# Side-chain swaps in a minibinder for a DUF4303 protein

The target is a DUF4303 domain-containing protein from Comamonadaceae: MKTVFLAQLSELNALVGRTVDAFFQDANYWHMFVALRCTDGQTIVFNTEDVSIAKYFEVFPIKVKVEPTEQRAWKSLVAPKTIRDVMPLFRDEWLEPSAPNPDLFGSAPHHVHHAGLGPAPASAVQQTTVLAGVELGFSSSDLMLIYASNNAPFNVEIAVSQAEVESALGGFNTPAT

The starting minibinder has 67 residues: MRRLTRQEIYERLAERAARRAERLFPGVPREQFKIRFALPEDEPHYYVTVIVRGVPLHYAFPRRDFR

Structure prediction before any mutation:
Amino acid sequence: MKTVFLAQLSELNALVGRTVDAFFQDANYWHMFVALRCTDGQTIVFNTEDVSIAKYFEVFPIKVKVEPTEQRAWKSLVAPKTIRDVMPLFRDEWLEPSAPNPDLFGSAPHHVHHAGLGPAPASAVQQTTVLAGVELGFSSSDLMLIYASNNAPFNVEIAVSQAEVESALGGFNTPAT
Amino acid sequence: MRRLTRQEIYERLAERAARRAERLFPGVPREQFKIRFALPEDEPHYYVTVIVRGVPLHYAFPRRDFR
Repeated sequence: MKTVFLAQLSELNALVGRTVDAFFQDANYWHMFVALRCTDGQTIVFNTEDVSIAKYFEVFPIKVKVEPTEQRAWKSLVAPKTIRDVMPLFRDEWLEPSAPNPDLFGSAPHHVHHAGLGPAPASAVQQTTVLAGVELGFSSSDLMLIYASNNAPFNVEIAVSQAEVESALGGFNTPAT
Repeated sequence: MRRLTRQEIYERLAERAARRAERLFPGVPREQFKIRFALPEDEPHYYVTVIVRGVPLHYAFPRRDFR
């Protein structure tokens, strides 16, 4: 079983030491990126790109880049936060066979694509593990999560409050050291 | 932008599929839909599956509508 990722561990580790003071989530209904404004005039941008695992099996791992800060409707954090660690978050995804659909609406795949916690069921015909999020740990001991939505994985979500973080973490596998 | 990016294609596919699913499941908010894509290079269609309360809804859209 392969793990699919676009963000390299070295790119994630390079975020350590940056101080974040604001964030912006893409204003499109299908929000495709989250940006974190840093105090040094740089911005960390998280988005996704599709990766084809097989015919009819596309996944959207997290991608990260750092670029000069642009003007945006930034949402200020209560206080600047310095990143002390970055932990990748993993999600299992799989295809299961589905009943053949009627041709009333044209062709359709014979598989259903799922994402969830824990191992794929024995009926899965394709499966993979995706780096679908990052957990940022700060000097203040709180957490922030940036992740591909389990509902629409090209959407990038951000969890800033403790309640949002706890809810979002439930969608990811417990990482192994 | 003369040619759509892959991200713009996903956005349009998601919007079209979500609108169809909303008609079948009025009163279910879009946040409860799970949306999945298949964009095979060797076929004349893009495919979207919208899963609503465990029910998979399969849609096909002509590739030419997205060029």

The target site combines nonpolar side chains (Trp30, Met32, Phe60, Phe154), charged ones (Asp50, Lys55) and loops around Pro109 and Asn151. The binder meets it with its first helix, three strands and nearby loops. All structures and binding effects here are computed predictions, not laboratory measurements. Each step starts from the baseline, the best design so far.

1. Phe33Ala + Glu43Phe changes two binder loop residues. Phe33 grazes target Asn151, while Glu43 forms a salt bridge with target Lys55 and hydrogen-bonds to target Tyr56. In this variant, the predicted interaction is greatly weakened. No reliable bound arrangement emerges. Losing the charge pair may matter, though neither swap is tested alone.

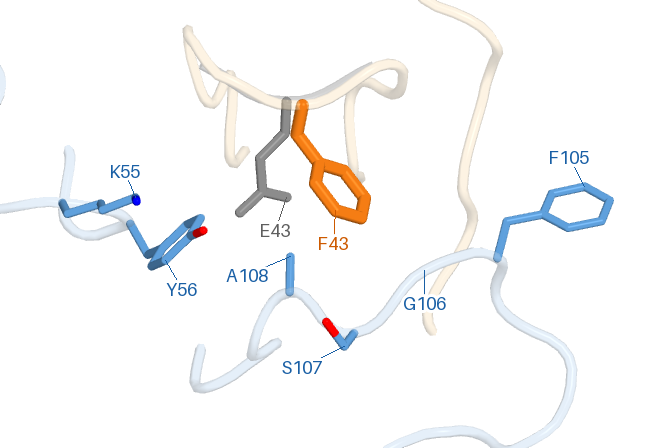
Glu43Phe near target Lys55 and Tyr56, with the old side chain gray, the new one orange and target residues blue. Dashes in these pictures mark polar contacts in a single prediction; a bond that most other predictions lack is treated as absent in the text.

2. Gln7Arg replaces a helix residue that lies against target Met32 and hydrogen-bonds to the backbone of target Thr48. The variant is predicted to engage about as strongly as the baseline, which stays. Arginine touches target Met32 and Asn47 without that hydrogen bond, suggesting the bond is replaceable.

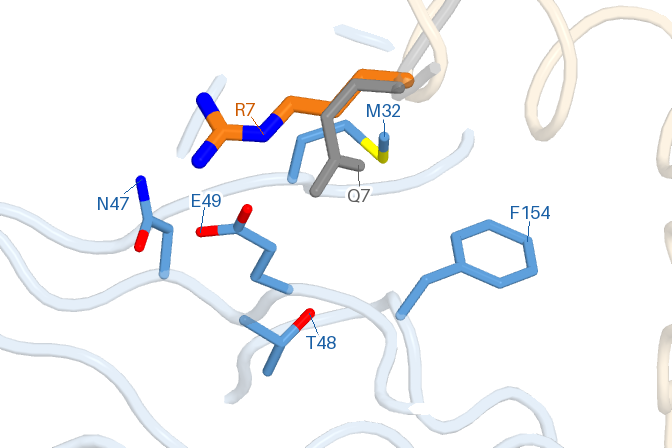
Gln7Arg beside target Met32, Asn47 and Thr48.

3. Gln7Met + Ala38Lys changes the same glutamine and a first-strand alanine touching target Tyr56. Computed binding is much tighter, and this becomes the baseline. Met7 nestles against target Met32 and Phe154, while Lys38 hydrogen-bonds to the target backbone at Pro109 and His111. Nonpolar packing and lysine's reach to backbone oxygens could both contribute.

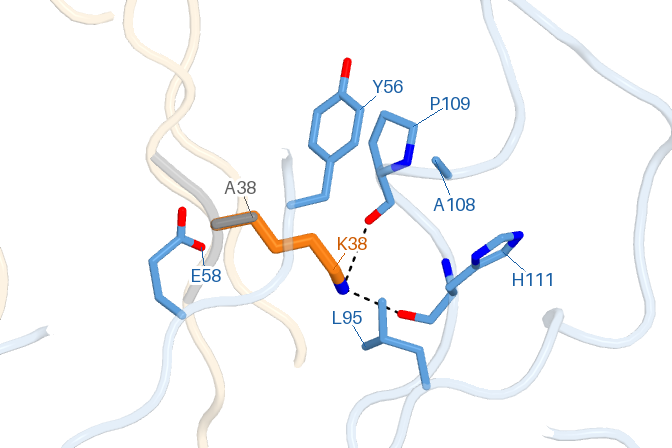
Ala38Lys with target Tyr56, Pro109 and His111.

4. Arg36His alters a first-strand residue that leans on target His113 and hydrogen-bonds to target Asn150 and Asn151. The complex is expected to form less readily. Histidine bonds to target His113 but lets go of the asparagines, probably because it lacks arginine's reach.

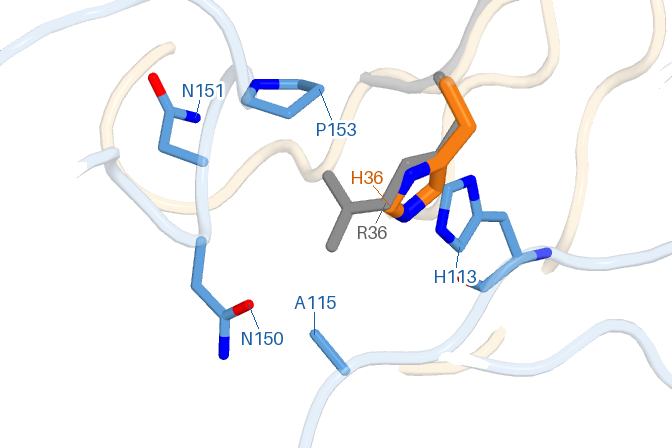
Arg36His among target His113, Asn150 and Asn151.

5. Tyr10Asn + Tyr47Ile replaces two binder rings. Helical Tyr10 hydrogen-bonds to target Asp50 and contacts target Phe60 and Phe154, while second-strand Tyr47 rests on target Pro109. The modelled interaction is greatly weakened. The binder cannot be placed with confidence, so lost aromatic packing is only a plausible cause.

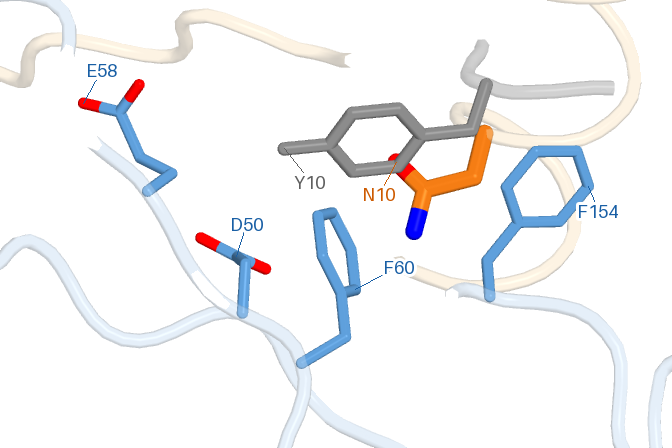
Tyr10Asn near target Asp50, Phe60 and Phe154.

6. Phe37Ile + Ile51Leu changes the first and second strands, where Phe37 meets target Phe60 and Phe154, and Ile51 meets target Val112. The variant is predicted to engage far less strongly than the baseline. The binder shifts, Ile37 retains only target Phe154, and Leu51 has no lasting partner. Side-chain shape seems to matter, though either swap could be responsible.

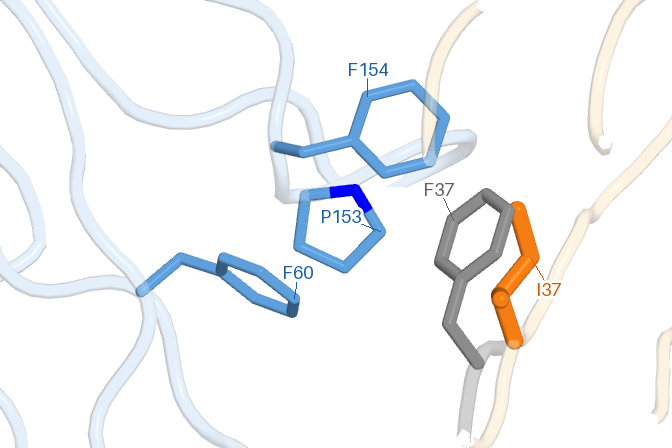
Phe37Ile beside target Phe60, Pro153 and Phe154.

7. Tyr10Phe + Tyr47Asn revisits the tyrosines that touch target Asp50 and Pro109, respectively. Computed binding is much weaker. Phe10 keeps the packing but has no hydroxyl to bond with target Asp50, and Asn47 leaves target Pro109, merely skimming nearby residues. Either loss, or both, could explain the result.

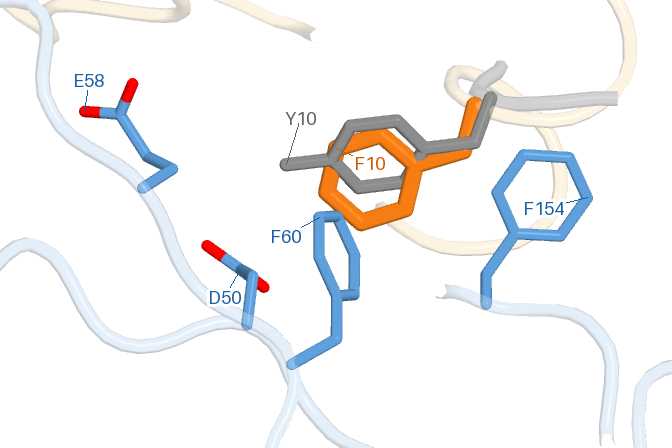
Tyr10Phe with target Asp50, Phe60 and Phe154.

8. Arg6Lys + Lys34Ile swaps a helix arginine salt-bridged to target Asp50 and a first-strand lysine that brushes target Asn150 and Asn151. The complex is expected to form more readily, and both swaps join the baseline. Lys6 keeps the salt bridge, and Ile34 settles against target Asn151. That contact or isoleucine's preference for strands may help, but the credit cannot be divided.

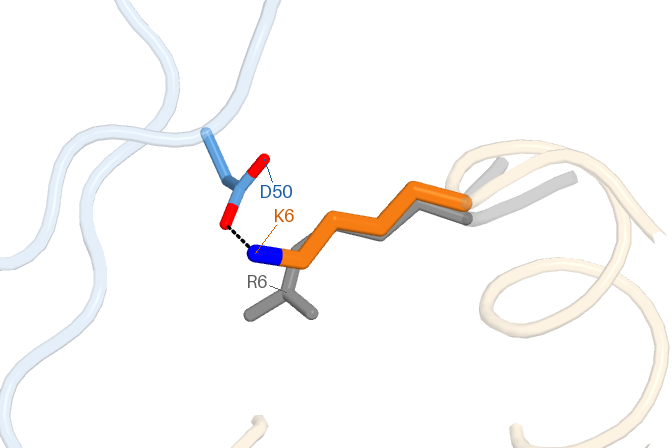
Arg6Lys beside target Asp50.

9. Arg36Lys + Tyr59Trp changes the arginine bonded to the target backbone at His113, Asn150 and Asn151, plus a third-strand tyrosine grazing target Phe105. The predicted interaction is greatly weakened. Lys36 hydrogen-bonds only to target Asn150, and Trp59 makes no consistent contact. Together with step 4, this suggests that arginine's broad, forked tip matters beyond its charge.

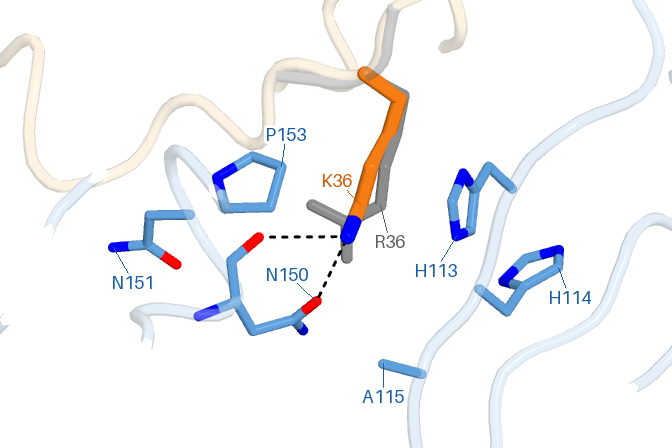
Arg36Lys among target His113, Asn150 and Asn151.

10. Phe37Val replaces the ring lying against target Phe60 and Phe154. The variant is predicted to engage far less strongly than the baseline. Valine hardly reaches the target, and binder Ile51 and Pro56 both lose target Val112. It is probably too short for this nonpolar patch.

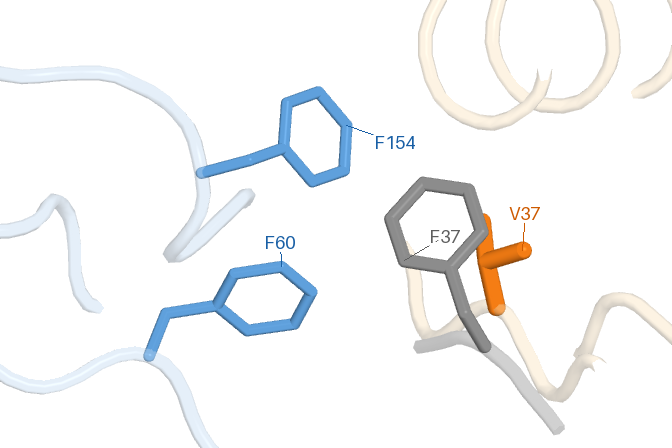
Phe37Val near target Phe60 and Phe154.

11. Ala14Tyr changes a helix residue tucked against target Trp30 and Phe154. Computed binding is much weaker. Tyrosine keeps only target Trp30, which loses its contacts with binder Glu15 and Ala18. The large ring likely disrupts a close fit that a methyl group allows.

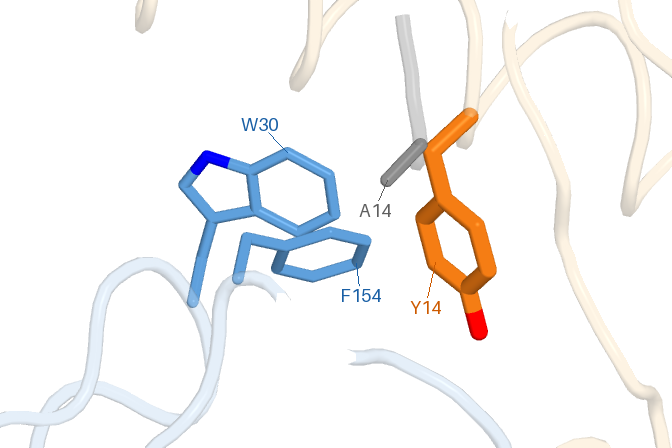
Ala14Tyr with target Trp30 and Phe154.

12. His58Phe alters a third-strand residue touching target Phe105. The complex is expected to form more readily, making this the baseline. Phe58 lies against target Pro109 and His110 instead, and the binder's contacts with target Asn151 rearrange. A nonpolar ring against proline is a plausible source of the gain.

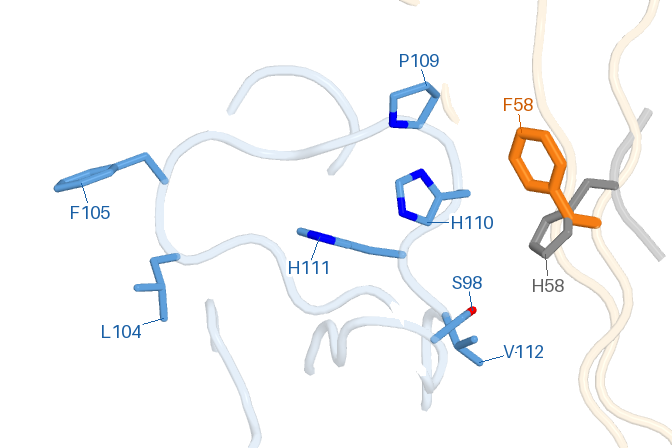
His58Phe near target Phe105, Pro109 and His110.

13. Gly27Asp + Ile34Asn changes a loop glycine with no regular target partner and an isoleucine that now only brushes target Asn150 and Asn151. The predicted interaction is roughly preserved, and the baseline stays. Neither replacement gains a contact, which may explain why these positions accept polar side chains.

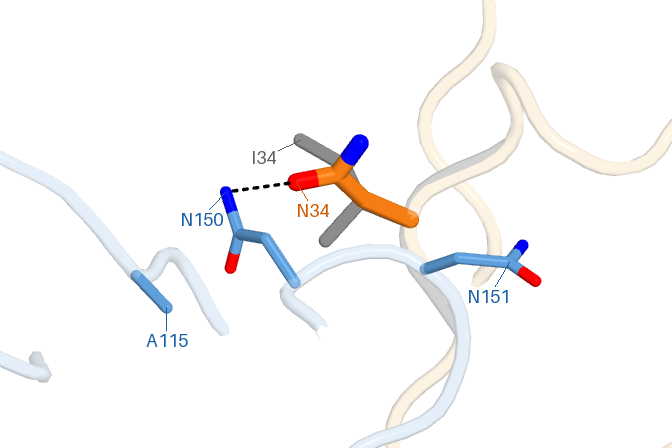
Ile34Asn beside target Asn150 and Asn151.

14. Phe37Leu replaces the ring now touching target Phe60, Pro153 and Phe154. The variant is predicted to engage about as strongly as the baseline and is not kept. Leucine still reaches both target phenylalanines. It branches farther from the backbone than valine or isoleucine, which probably lets it stand in for the ring.

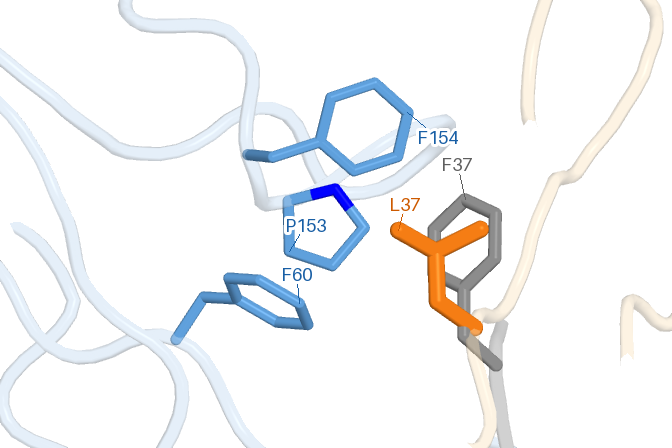
Phe37Leu with target Phe60, Pro153 and Phe154.

15. Glu11Met + Arg30Leu changes a helix glutamate against target Trp30 and Met32, and a loop arginine that touches target Tyr29 and bonds through its backbone to target Asn151. Computed binding is weaker. Both replacements keep their packing, but that backbone bond passes to binder Glu31. Binder Ala18 loses target Trp30 and binder Arg36 loses a salt bridge to target Glu93, so the cost may be indirect.

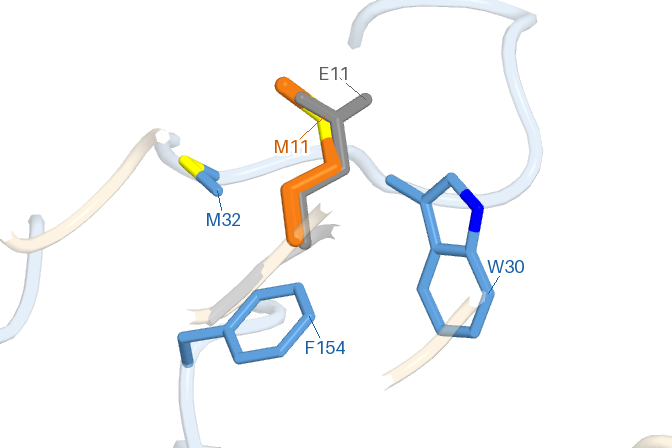
Glu11Met near target Trp30 and Met32.

16. Glu11Ala + Ile35Leu changes the same glutamate and a first-strand isoleucine that contacts target Trp30 and pairs backbones with target Asn151. The complex is expected to form about as readily, leaving the baseline unchanged. Ala11 still touches target Trp30, while Leu35 keeps only the backbone bond, perhaps the more important contact. The bridge to target Glu93 disappears here too, so its loss alone is unlikely to explain step 15.

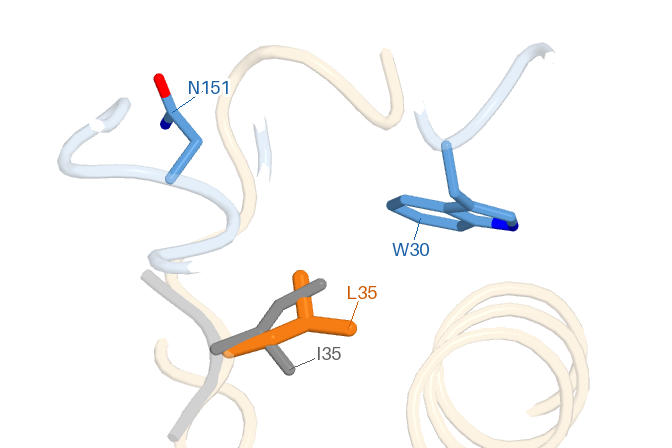
Ile35Leu beside target Trp30 and Asn151.

17. Phe33Asp + Glu43Arg changes a loop residue whose backbone bonds to target Asn151 and the glutamate held by target Lys55 and Tyr56. The modelled interaction is greatly weakened. There is no trustworthy placement to inspect. Arginine could repel target Lys55, but as in step 1, the loss of binder Phe33 may also contribute.

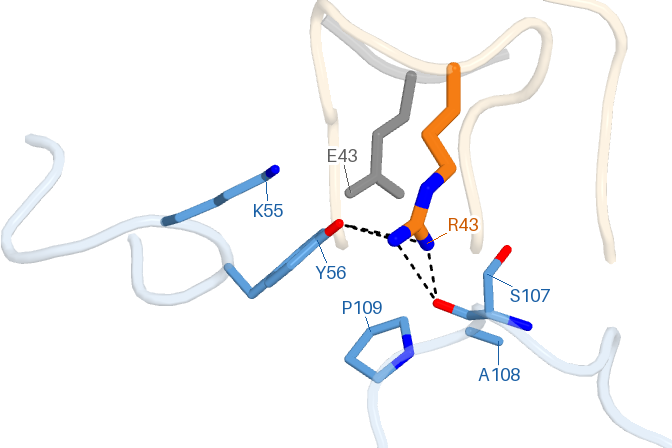
Glu43Arg near target Lys55 and Tyr56.

The best design comes from step 12 and carries Arg6Lys + Gln7Met + Lys34Ile + Ala38Lys + His58Phe. Its interface is modelled with confidence, and it is predicted to bind far better than the starting design.

Its sequence is: MRRLTKMEIYERLAERAARRAERLFPGVPREQFIIRFKLPEDEPHYYVTVIVRGVPLFYAFPRRDFR

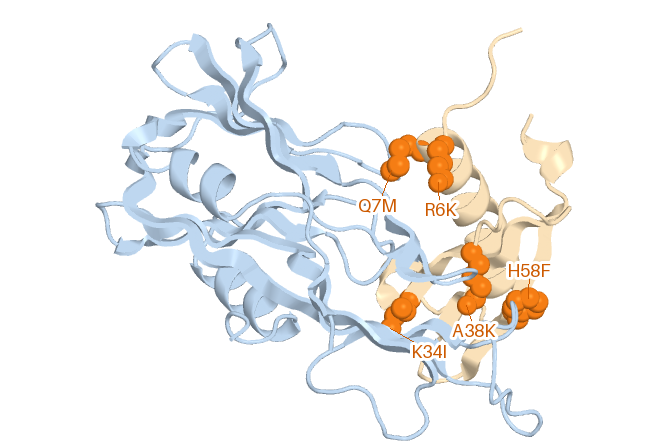
The final complex, with the target pale blue, the binder pale orange and side chains that differ from the start as orange spheres.

Against this target, the predictions favor close nonpolar packing over its Trp30, Met32, Phe60 and Phe154. The binder supplies that with Met7, Tyr10, a small Ala14 and phenylalanine or leucine at position 37. Binder Phe58 and Tyr47 add rings against target Pro109.

Around that core, the favored designs place a positive residue at binder position 6 opposite target Asp50, and binder Glu43 opposite target Lys55. The binder's long Arg36 and Lys38 donate hydrogen bonds to the target backbone. Binder positions 27 and 34 appear more forgiving.

The clearest things to avoid in the binder are a bulky ring at 14, valine at 37 and histidine at 36. Paired swaps also argue, less conclusively, for keeping Tyr10, Phe33, Glu43 and Tyr47, and for choosing arginine over lysine at 36.